# Fitting an antibody Fv to a charged surface of an EFR1 family ferredoxin

This site posed a problem of mixed chemistry: clustered carboxylates, scattered basic groups, small hydrophobic patches and exposed backbone all had to be accommodated by one set of antibody loops. The target was an EFR1 family ferredoxin from Clostridium beijerinckii, possibly a single domain of it. All structures and binding effects here were computed, not measured.

Target: MIIEEDTILYFSGTGNSLQVANDIARELGNFNLCEITSLVAKEKIKIEGKTLGIVFPVIYNRLPLVVERITKKLEINKDTYVFAVATHGGTPAEVLNKLKKLLQNNNIMLNSGFLLHMPLNNIFAFRSISIEKQNKIFQKKNIK

Starting Fv: VH: EVQLVESGGGLVQPGGSLRLSCAASGFTDPDSWWHWVRQAPGKGLEWVASIYPWNGRISYADSVKGRFTISADTSKNTAYLQMNSLRAEDTAVYYCARVGKNGMEYWGQGTLVTVSS VL: DIQMTQSPSSLSASVGDRVTITCRASQSVDYNLAWYQQKPGKAPKLLIYSATDLLSGVPSRFSGSRSGTDFTLTISSLQPEDFATYYCQQTFISPYTFGQGTKVEIK

Co-folded model of the target and the binder:
């Protein structure tokens, strides 16, 4: 399966991560949205866009199993900027470090990661990310 | 303000060739997607081809594969559609469109291509 | 290839009516669907992207929704300037196919 555009892969869980994915796509522009559960049956997923986002909830202090499984199926361009957003209700745990290691095992560098304490319902959730990290995402969208 | 202007349309015989151009002005992202979309007289919209200058990714509709070639010159902010081996069914208004922040929001006014003996 | 089946092919309605147009994808496109308006002799105009997001400057009487592979464009109170043909397009995977169009005529 080949997705040619900038993409946000999301696992909705309780719906918060879909809202966050939509808010990011609206703010940055030009993202395809793809729910991770729809990719379970695919053997390989090639994403050719400039930017890849992975958005998911922390469930029971863990990285969701479907997120773990997708890390083994991803193929990206060497220059693709990869970010992750984990939404949580109060115990963020080490989920981004685990995701970083799983991606590294598949030769993918996680360039930035964000922990968002919910409930947040709009662009406010994205704006709680540090200005420096937001600027890195914006710079990647503008870089050739 | 962003403007797209198509040119190069006209009357051509079957088997002939034409080259369409789309010049962009006022644009902020030189590496954004280009699309060509056509509309036969009295018919709906048909996606034809796309190019992503950032990585050079190109895709075509099956109806034009092997006959049409899309290209872009980012230094001139211009995209092209080289159309070879033209057929009567290629008769259409050809639009160029460009991806902005919110999808394919920028469109030219179109250039008419007529393939007739 | 993903087929986009649009219905109805045409409709007539009065000013002030609620109008709905549907578009069905032959397979999942997630939220990656756009709606366009085209008036005679003019280029298409983007109304809605990502299935539900209204482009800036488009009147708030337009809205989009998704239920699985079924997508709906709604005009809550039809105006005389809404006489046009409407197209959906899936923007997920090439070829980026359009629906056949829906012509909206005002009585």
């Amino acid at each position: 399966m080949i997705i040619e555009e900038d993409t946000i892969l999301y696992f909705s869980g309780t719906g918060n991560s879909l809202q966050v994915a939509n808010d990011i796509a609206r703010e940055l522009g030009n993202f395809n949205l793809c729910e991770i559960t729809s990719l379970v049956a695919k053997e390989k997923i090639k994403i050719e866009g400039k930017t890849l986002g992975i958005v998911f909830p922390v469930i029971y202090n863990r990285l969701p199993l479907v997120v773990e499984r997708i890390t083994k199926k991803l193929e990206i361009n060497k220059d693709t900027y990869v970010f992750a957003v984990a939404t949580h209700g109060g115990t963020p745990a080490e989920v981004l470090n685990k995701l970083k290691k799983l991606l590294q095992n598949n030769n993918i560098m996680l360039n930035s990661g964000f922990l968002l304490h919910m409930p947040l319902n709009n662009i406010f959730a994205f704006r709680s990310i540090s200005i420096e990290k937001q600027n890195k995402i914006f710079q990647k969208k503008n870089i050739k | 303000e962003v403007q797209l202007v198509e040119s190069g349309g006209g009357l051509v015989q079957p088997g002939g060739s034409l080259r369409l151009s789309c010049a962009a002005s006022g644009f902020t992202d030189p590496d954004s997607w280009w699309h060509w979309v056509r509309q036969a007289p009295g018919k709906g919209l048909e996606w034809v081809a796309s190019i992503y200058p950032w990585n050079g990714r190109i895709s075509y509709a099956d109806s034009v594969k092997g006959r049409f070639t899309i290209s872009a010159d980012t230094s001139k902010n211009t995209a092209y559609l080289q159309m070879n081996s033209l057929r009567a069914e290629d008769t259409a208004v050809y639009y160029c469109a460009r991806v902005g922040k919110n999808g394919m929001e920028y469109w030219g006014q179109g250039t008419l291509v007529t393939v007739s003996s | 290839d993903i087929q986009m089946t649009q219905s109805p092919s045409s409709l007539s309605a009065s000013v002030g009516d609620r109008v709905t147009i549907t578009c069905r994808a032959s397979q999942s496109v997630d939220y990656n669907l756009a709606w366009y308006q085209q008036k005679p002799g003019k280029a298409p105009k983007l109304l809605i992207y990502s299935a539900t997001d209204l482009l800036s400057g488009v009147p708030s009487r337009f809205s989009g929704s998704r239920s699985g592979t079924d997508f709906t464009l709604t005009i809550s109170s039809l105006q005389p300037e809404d006489f046009a043909t409407y197209y959906c397009q899936q923007t997920f995977i090439s070829p980026y196919t359009f629906g056949q169009g829906t012509k909206v005529e005002i009585k």

H: and L: mark the binder's heavy and light chains, each numbered sequentially; unprefixed residues belong to the target. Each step was compared with the baseline, the best design up to that point.

## Step 1: H:Gly100Ser, L:Tyr31Arg and L:Phe92Tyr

H:Gly100 grazed Asn30, and L:Tyr31 rested on Leu18. L:Phe92 packed against Met1, Ile3 and Cys34, its backbone hydrogen-bonded to Asn32. In predicted binding, the advantage went to the baseline.

H:Ser100 added no contact, while L:Arg31 also reached Leu33. L:Tyr92 traded Ile3 packing for Asn32, L:Ile93 left Met1, and H:Lys101 lost its bond to the Glu27 backbone. Poorer hydrophobic packing may have contributed, but no substitution could be blamed individually.

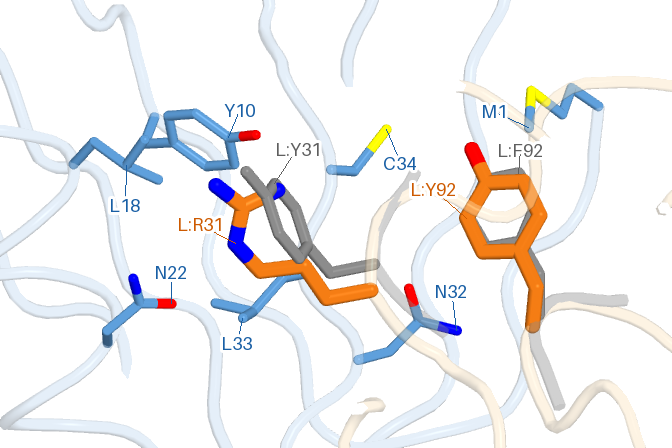
L:Phe92Tyr and L:Tyr31Arg near Met1, Leu18, Asn32, Leu33 and Cys34, with old side chains gray, new ones orange and target residues blue. Dashes in these pictures mark polar contacts in a single prediction; the text follows the consensus of the predictions, so the two can differ.

## Step 2: H:Asp29His, H:Tyr52Phe and L:Asp30Glu

H:Asp29 brushed Lys50, and H:Tyr52 lay loosely beside Glu4, Asp6 and Lys50. In CDR-L1, L:Asp30 hydrogen-bonded to Tyr10 and the Glu35 backbone and packed on Tyr10 and Leu33, despite Glu35's nearby negative charge. The substitutions greatly loosened the predicted grip.

No reliable pose emerged. Lengthening L:Asp30 might have misplaced its carboxylate, but the heavy-chain changes could also have been responsible.

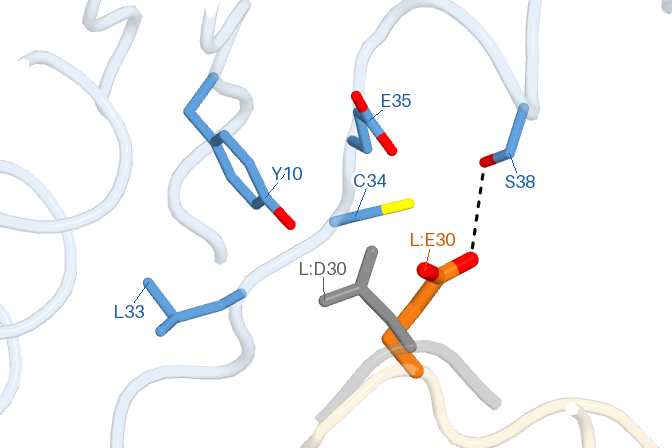
L:Asp30Glu beside Tyr10, Leu33 and Glu35.

## Step 3: L:Asp30Asn

This substitution neutralized the aspartate that bonded to Tyr10 and the Glu35 backbone. The result was predicted to be a far looser binder than the baseline.

Its position on the target became uncertain. Asparagine keeps the shape but swaps an acceptor oxygen for a donor NH2, suggesting that the carboxylate's hydrogen bonds outweighed any repulsion from Glu35.

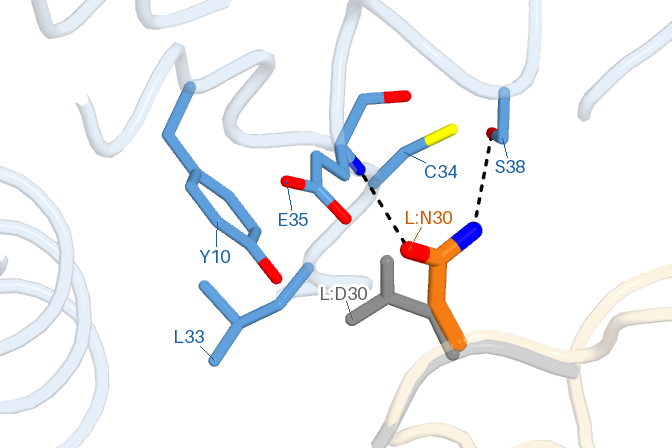
L:Asp30Asn with Tyr10, Leu33 and Glu35.

## Step 4: L:Asp30Ile

The same aspartate, which also packed on Tyr10 and Leu33, became a branched hydrocarbon. The modelled complex was much less stable.

The Fv could not be placed with confidence. Isoleucine offers packing but no side-chain hydrogen bonds, which presumably left the polar partners unsatisfied.

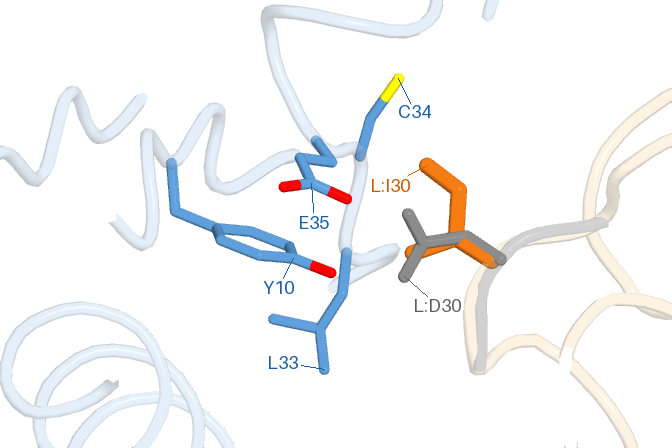
L:Asp30Ile superposed on the baseline pose, near Tyr10, Leu33 and Glu35.

## Step 5: L:Asp53Glu

L:Asp53, in CDR-L2, formed a salt bridge with the helical residue Arg26. Lengthening it made no appreciable difference to predicted binding, and the baseline stayed.

L:Glu53 kept the bridge, probably because flexible arginine could meet either acid. Added contacts from H:Tyr52 to Asp6 and from L:Asn32 to Asn32 and Leu33 brought no net benefit.

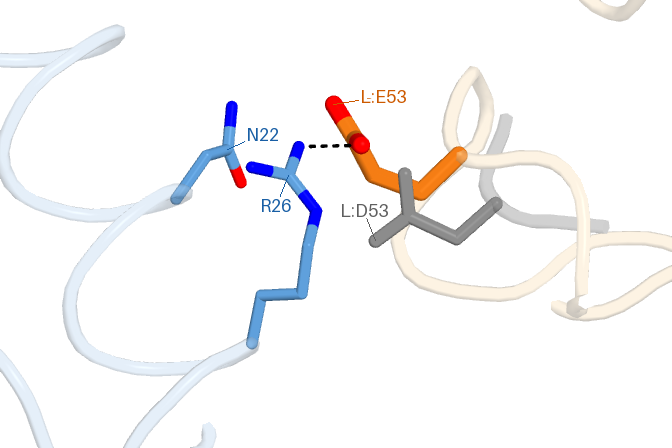
L:Asp53Glu with Asn22 and Arg26.

## Step 6: H:Gly103Leu

H:Gly103, in CDR-H3, made only glancing contact with Asn30. Against the leucine variant, the baseline held a large predicted advantage.

No trustworthy binding mode remained. So slight a contact did not explain this; leucine may have crowded the interface or disturbed a loop shape that required glycine.

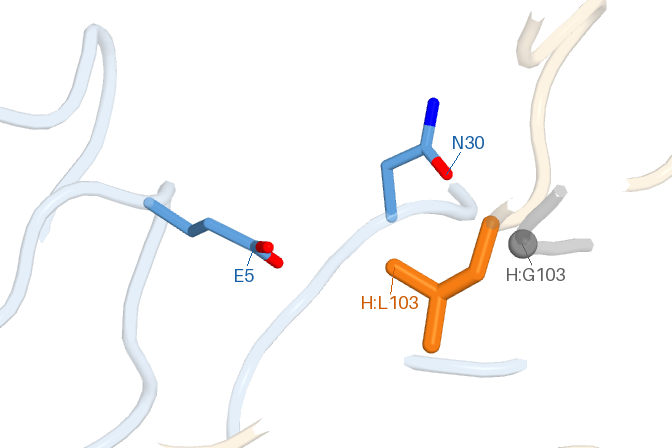
H:Gly103Leu superposed on the baseline pose, near Glu5 and Asn30.

## Step 7: L:Ile93Leu

L:Ile93, in CDR-L3, packed on Met1. Exchanging it for its isomer tightened the predicted grip, and this variant became the baseline.

L:Leu93 reached both Met1 and Ile3, so moving the branch outward plausibly suited this hydrophobic patch. H:Asp29 also gained a salt bridge to Lys50, and L:Asn32 a hydrogen bond to Asn32.

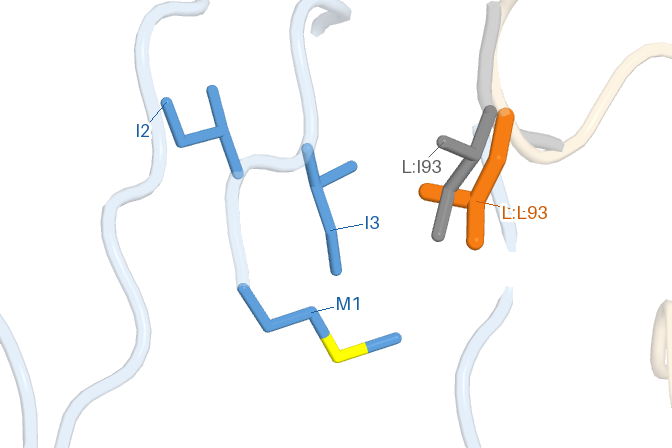
L:Ile93Leu beside Met1, Ile2 and Ile3.

## Step 8: H:Asn55Ser

H:Asn55, in CDR-H2, hydrogen-bonded to the Glu48 backbone. The serine variant was predicted to bind about as tightly as the baseline and was not kept.

H:Ser55 merely skimmed Glu48 and Asn77. The lost bond was apparently worth little, perhaps because water could replace it.

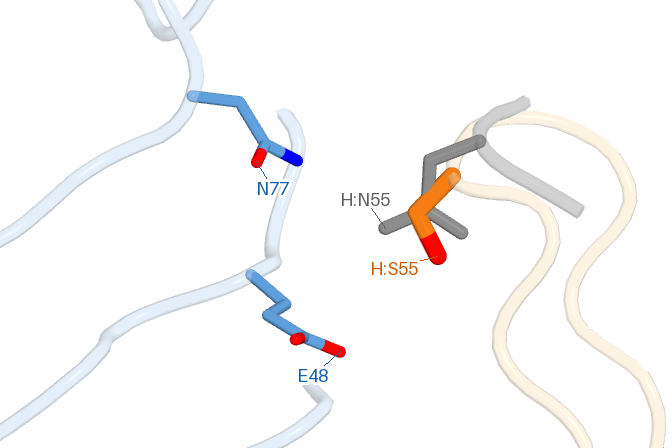
H:Asn55Ser near Glu48 and Asn77.

## Step 9: L:Tyr96Met

L:Tyr96, in CDR-L3, hydrogen-bonded to Glu4. Following its replacement by methionine, the complex was computed to be far less stable.

The model settled on no convincing pose. Methionine has neither a side-chain donor nor a positive charge, and likely deprived the Glu4 carboxylate of a partner.

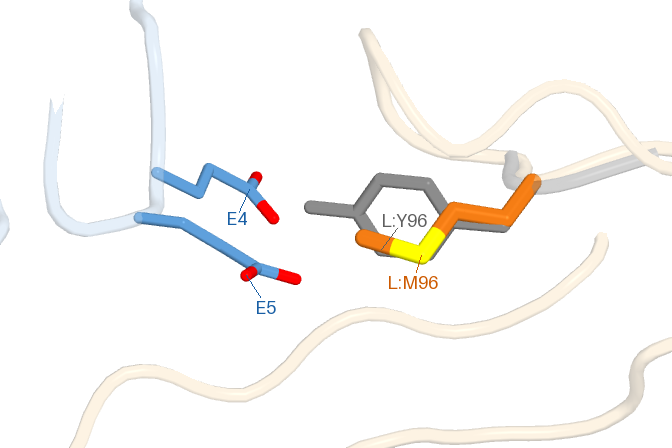
L:Tyr96Met with Glu4 and Glu5.

## Step 10: L:Asn32Ser

L:Asn32, in CDR-L1, packed along the target strand at Asn32 and Leu33, hydrogen-bonding to Asn32 and the Leu33 backbone. Serine was predicted to impair binding severely.

The docking became unreliable. A short hydroxyl probably could not reproduce the amide's reach or its paired donor and acceptor.

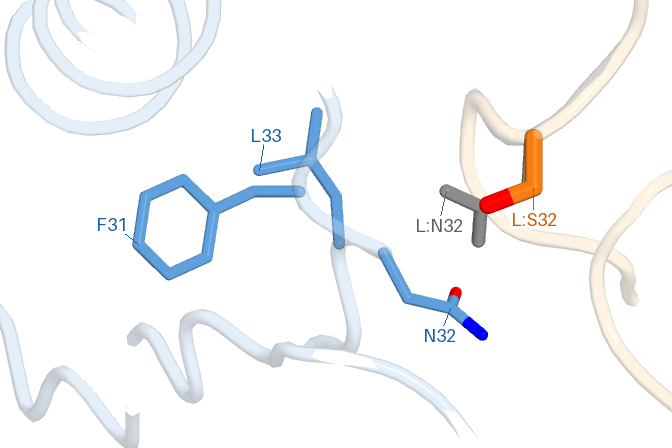
L:Asn32Ser superposed on the baseline pose, beside Phe31, Asn32 and Leu33.

## Step 11: H:Trp54Asn

H:Trp54, in CDR-H2, lay across Gly49, Lys50, Asn77 and Asp79. With asparagine in its place, the predicted comparison heavily favored the baseline.

No well-defined complex was obtained. A small amide presumably could not replace the broad indole face covering these loops.

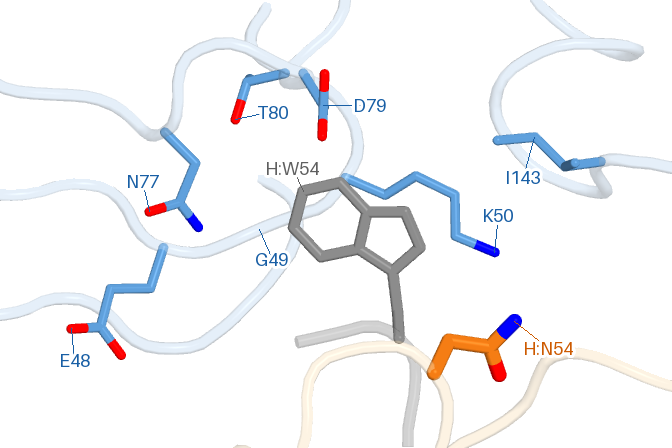
H:Trp54Asn superposed on the baseline pose, near Gly49, Lys50, Asn77 and Asp79.

## Step 12: H:Ile58Arg

H:Ile58, in CDR-H2, had no persistent contact with the target. Arginine strengthened the predicted hold and was carried into the new baseline.

H:Arg58 made no lasting contact either, and the bridge from H:Asp29 to Lys50 disappeared, so the contacts did not explain the gain. Longer-range attraction to the acidic patch was one possibility.

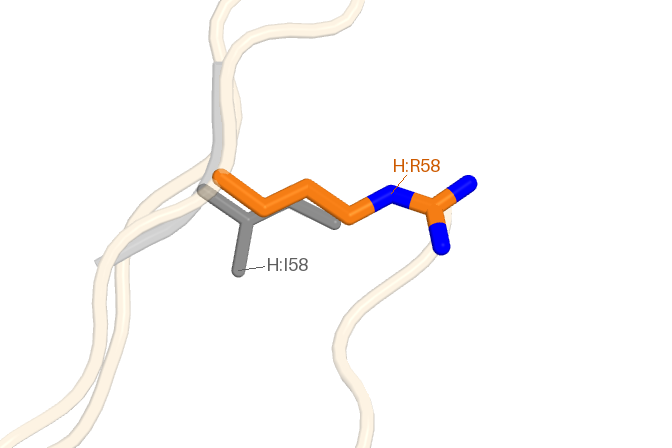
H:Ile58Arg, with no target residue close enough to be drawn.

## Step 13: H:Trp33Ala, H:Asn55Ser and L:Tyr96Lys

H:Trp33, in CDR-H1, packed on Glu4 and Glu5; H:Asn55 bonded to the Glu48 backbone, and L:Tyr96 to Glu4. The resulting Fv was a tighter predicted binder, and all three substitutions entered the baseline.

L:Lys96 formed salt bridges with Glu4 and Glu5. H:Ala33 fell out of contact and H:Ser55 only brushed the surface, while H:Tyr52 left Asp6 to pack on both glutamates and bond to Glu5. H:Arg57 lost its Glu4 bridge, and L:Leu93 its Ile3 contact. Removing the indole may have opened room for better charge pairing, though no substitution could be credited alone.

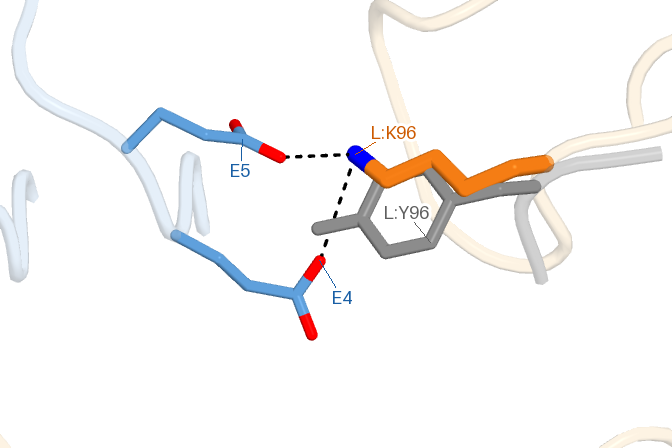
L:Tyr96Lys beside Glu4 and Glu5.

## Step 14: L:Asn32Gln, L:Ser94Lys and L:Lys96Tyr

L:Asn32 held the Leu33 backbone, L:Ser94 hydrogen-bonded to Glu4, and L:Lys96 paired with Glu4 and Glu5. After these substitutions, the modelled complex was much less stable.

It lacked a credible pose. Glutamine may have overshot the strand, or the relocated lysine missed the glutamates; these effects could not be separated.

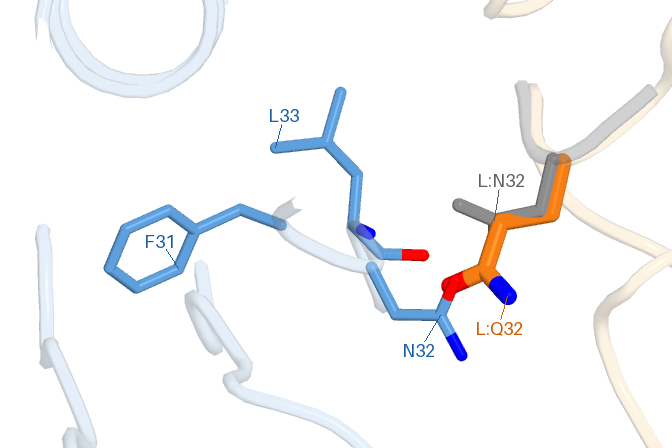
L:Asn32Gln superposed on the baseline pose, near Phe31, Asn32 and Leu33.

## Step 15: L:Asn32Ala

This step removed the amide that packed on Asn32 and bonded to the Leu33 backbone. The substitution was expected to impair binding, and the baseline stood.

L:Ala32 retained only a faint contact with Asn32. As with serine, losing the amide was the likely cost, although the contacts did not explain why alanine, tested in a later baseline, suffered less.

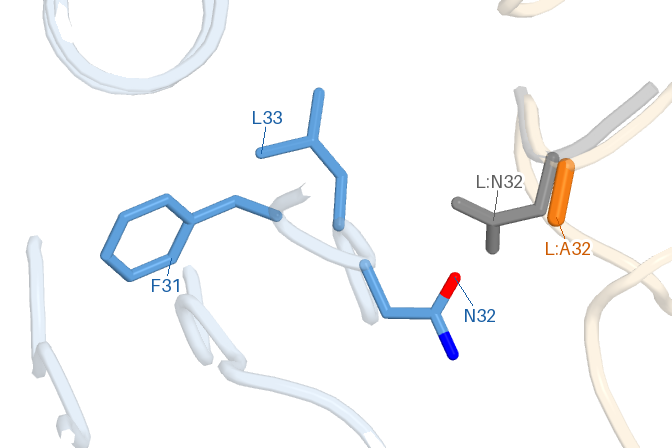
L:Asn32Ala with Phe31, Asn32 and Leu33.

## Step 16: L:Asp30Leu

L:Asp30 still bonded to Tyr10 and the Glu35 backbone, and packed on Tyr10, Leu33 and Cys34. Against leucine, the predicted advantage lay overwhelmingly with the baseline.

L:Leu30 kept only the Cys34 contact. L:Asn32 lost its bond to the Leu33 backbone and L:Phe92 its backbone bond to Asn32, suggesting that the aspartate helped hold both loops against the strand.

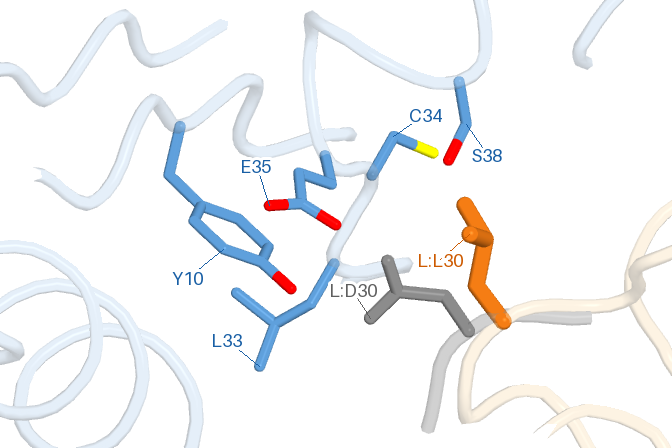
L:Asp30Leu beside Tyr10, Leu33, Cys34 and Glu35.

## The best design and what the target favored

The step 13 design was best, carrying H:Trp33Ala, H:Asn55Ser, H:Ile58Arg, L:Ile93Leu and L:Tyr96Lys. It had a confidently modelled interface and was predicted to bind far better than the starting Fv.

Final Fv: VH: EVQLVESGGGLVQPGGSLRLSCAASGFTDPDSAWHWVRQAPGKGLEWVASIYPWSGRRSYADSVKGRFTISADTSKNTAYLQMNSLRAEDTAVYYCARVGKNGMEYWGQGTLVTVSS VL: DIQMTQSPSSLSASVGDRVTITCRASQSVDYNLAWYQQKPGKAPKLLIYSATDLLSGVPSRFSGSRSGTDFTLTISSLQPEDFATYYCQQTFLSPKTFGQGTKVEIK

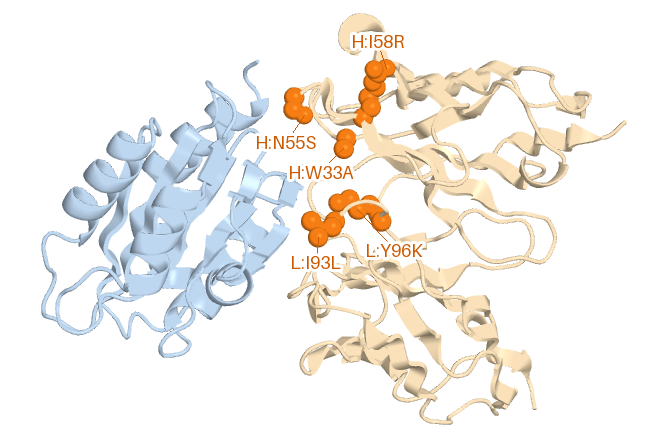
The final complex, with the target pale blue, the binder pale orange and side chains that differ from the start as orange spheres.

The predictions favored precise polar contacts along the Asn32 to Glu35 strand: a short carboxylate at L:30 and asparagine at L:32. They favored donors and positive charge around Glu4 and Glu5, supplied by H:Tyr52, H:Ser59, L:Ser94 and L:Lys96, the last adopted alongside a small residue at H:33.

Packing came from the broad aromatic H:Trp54 over Gly49 and Lys50, and from hydrophobic L:Phe92 and L:Leu93 around Met1. Either acid served at L:53 opposite Arg26, H:55 tolerated serine, and arginine at H:58 helped for unclear reasons. The predictions argued against neutralizing L:Asp30, shortening L:Asn32, shrinking H:Trp54, adding bulk at H:Gly103 or placing a nonpolar side chain at L:96.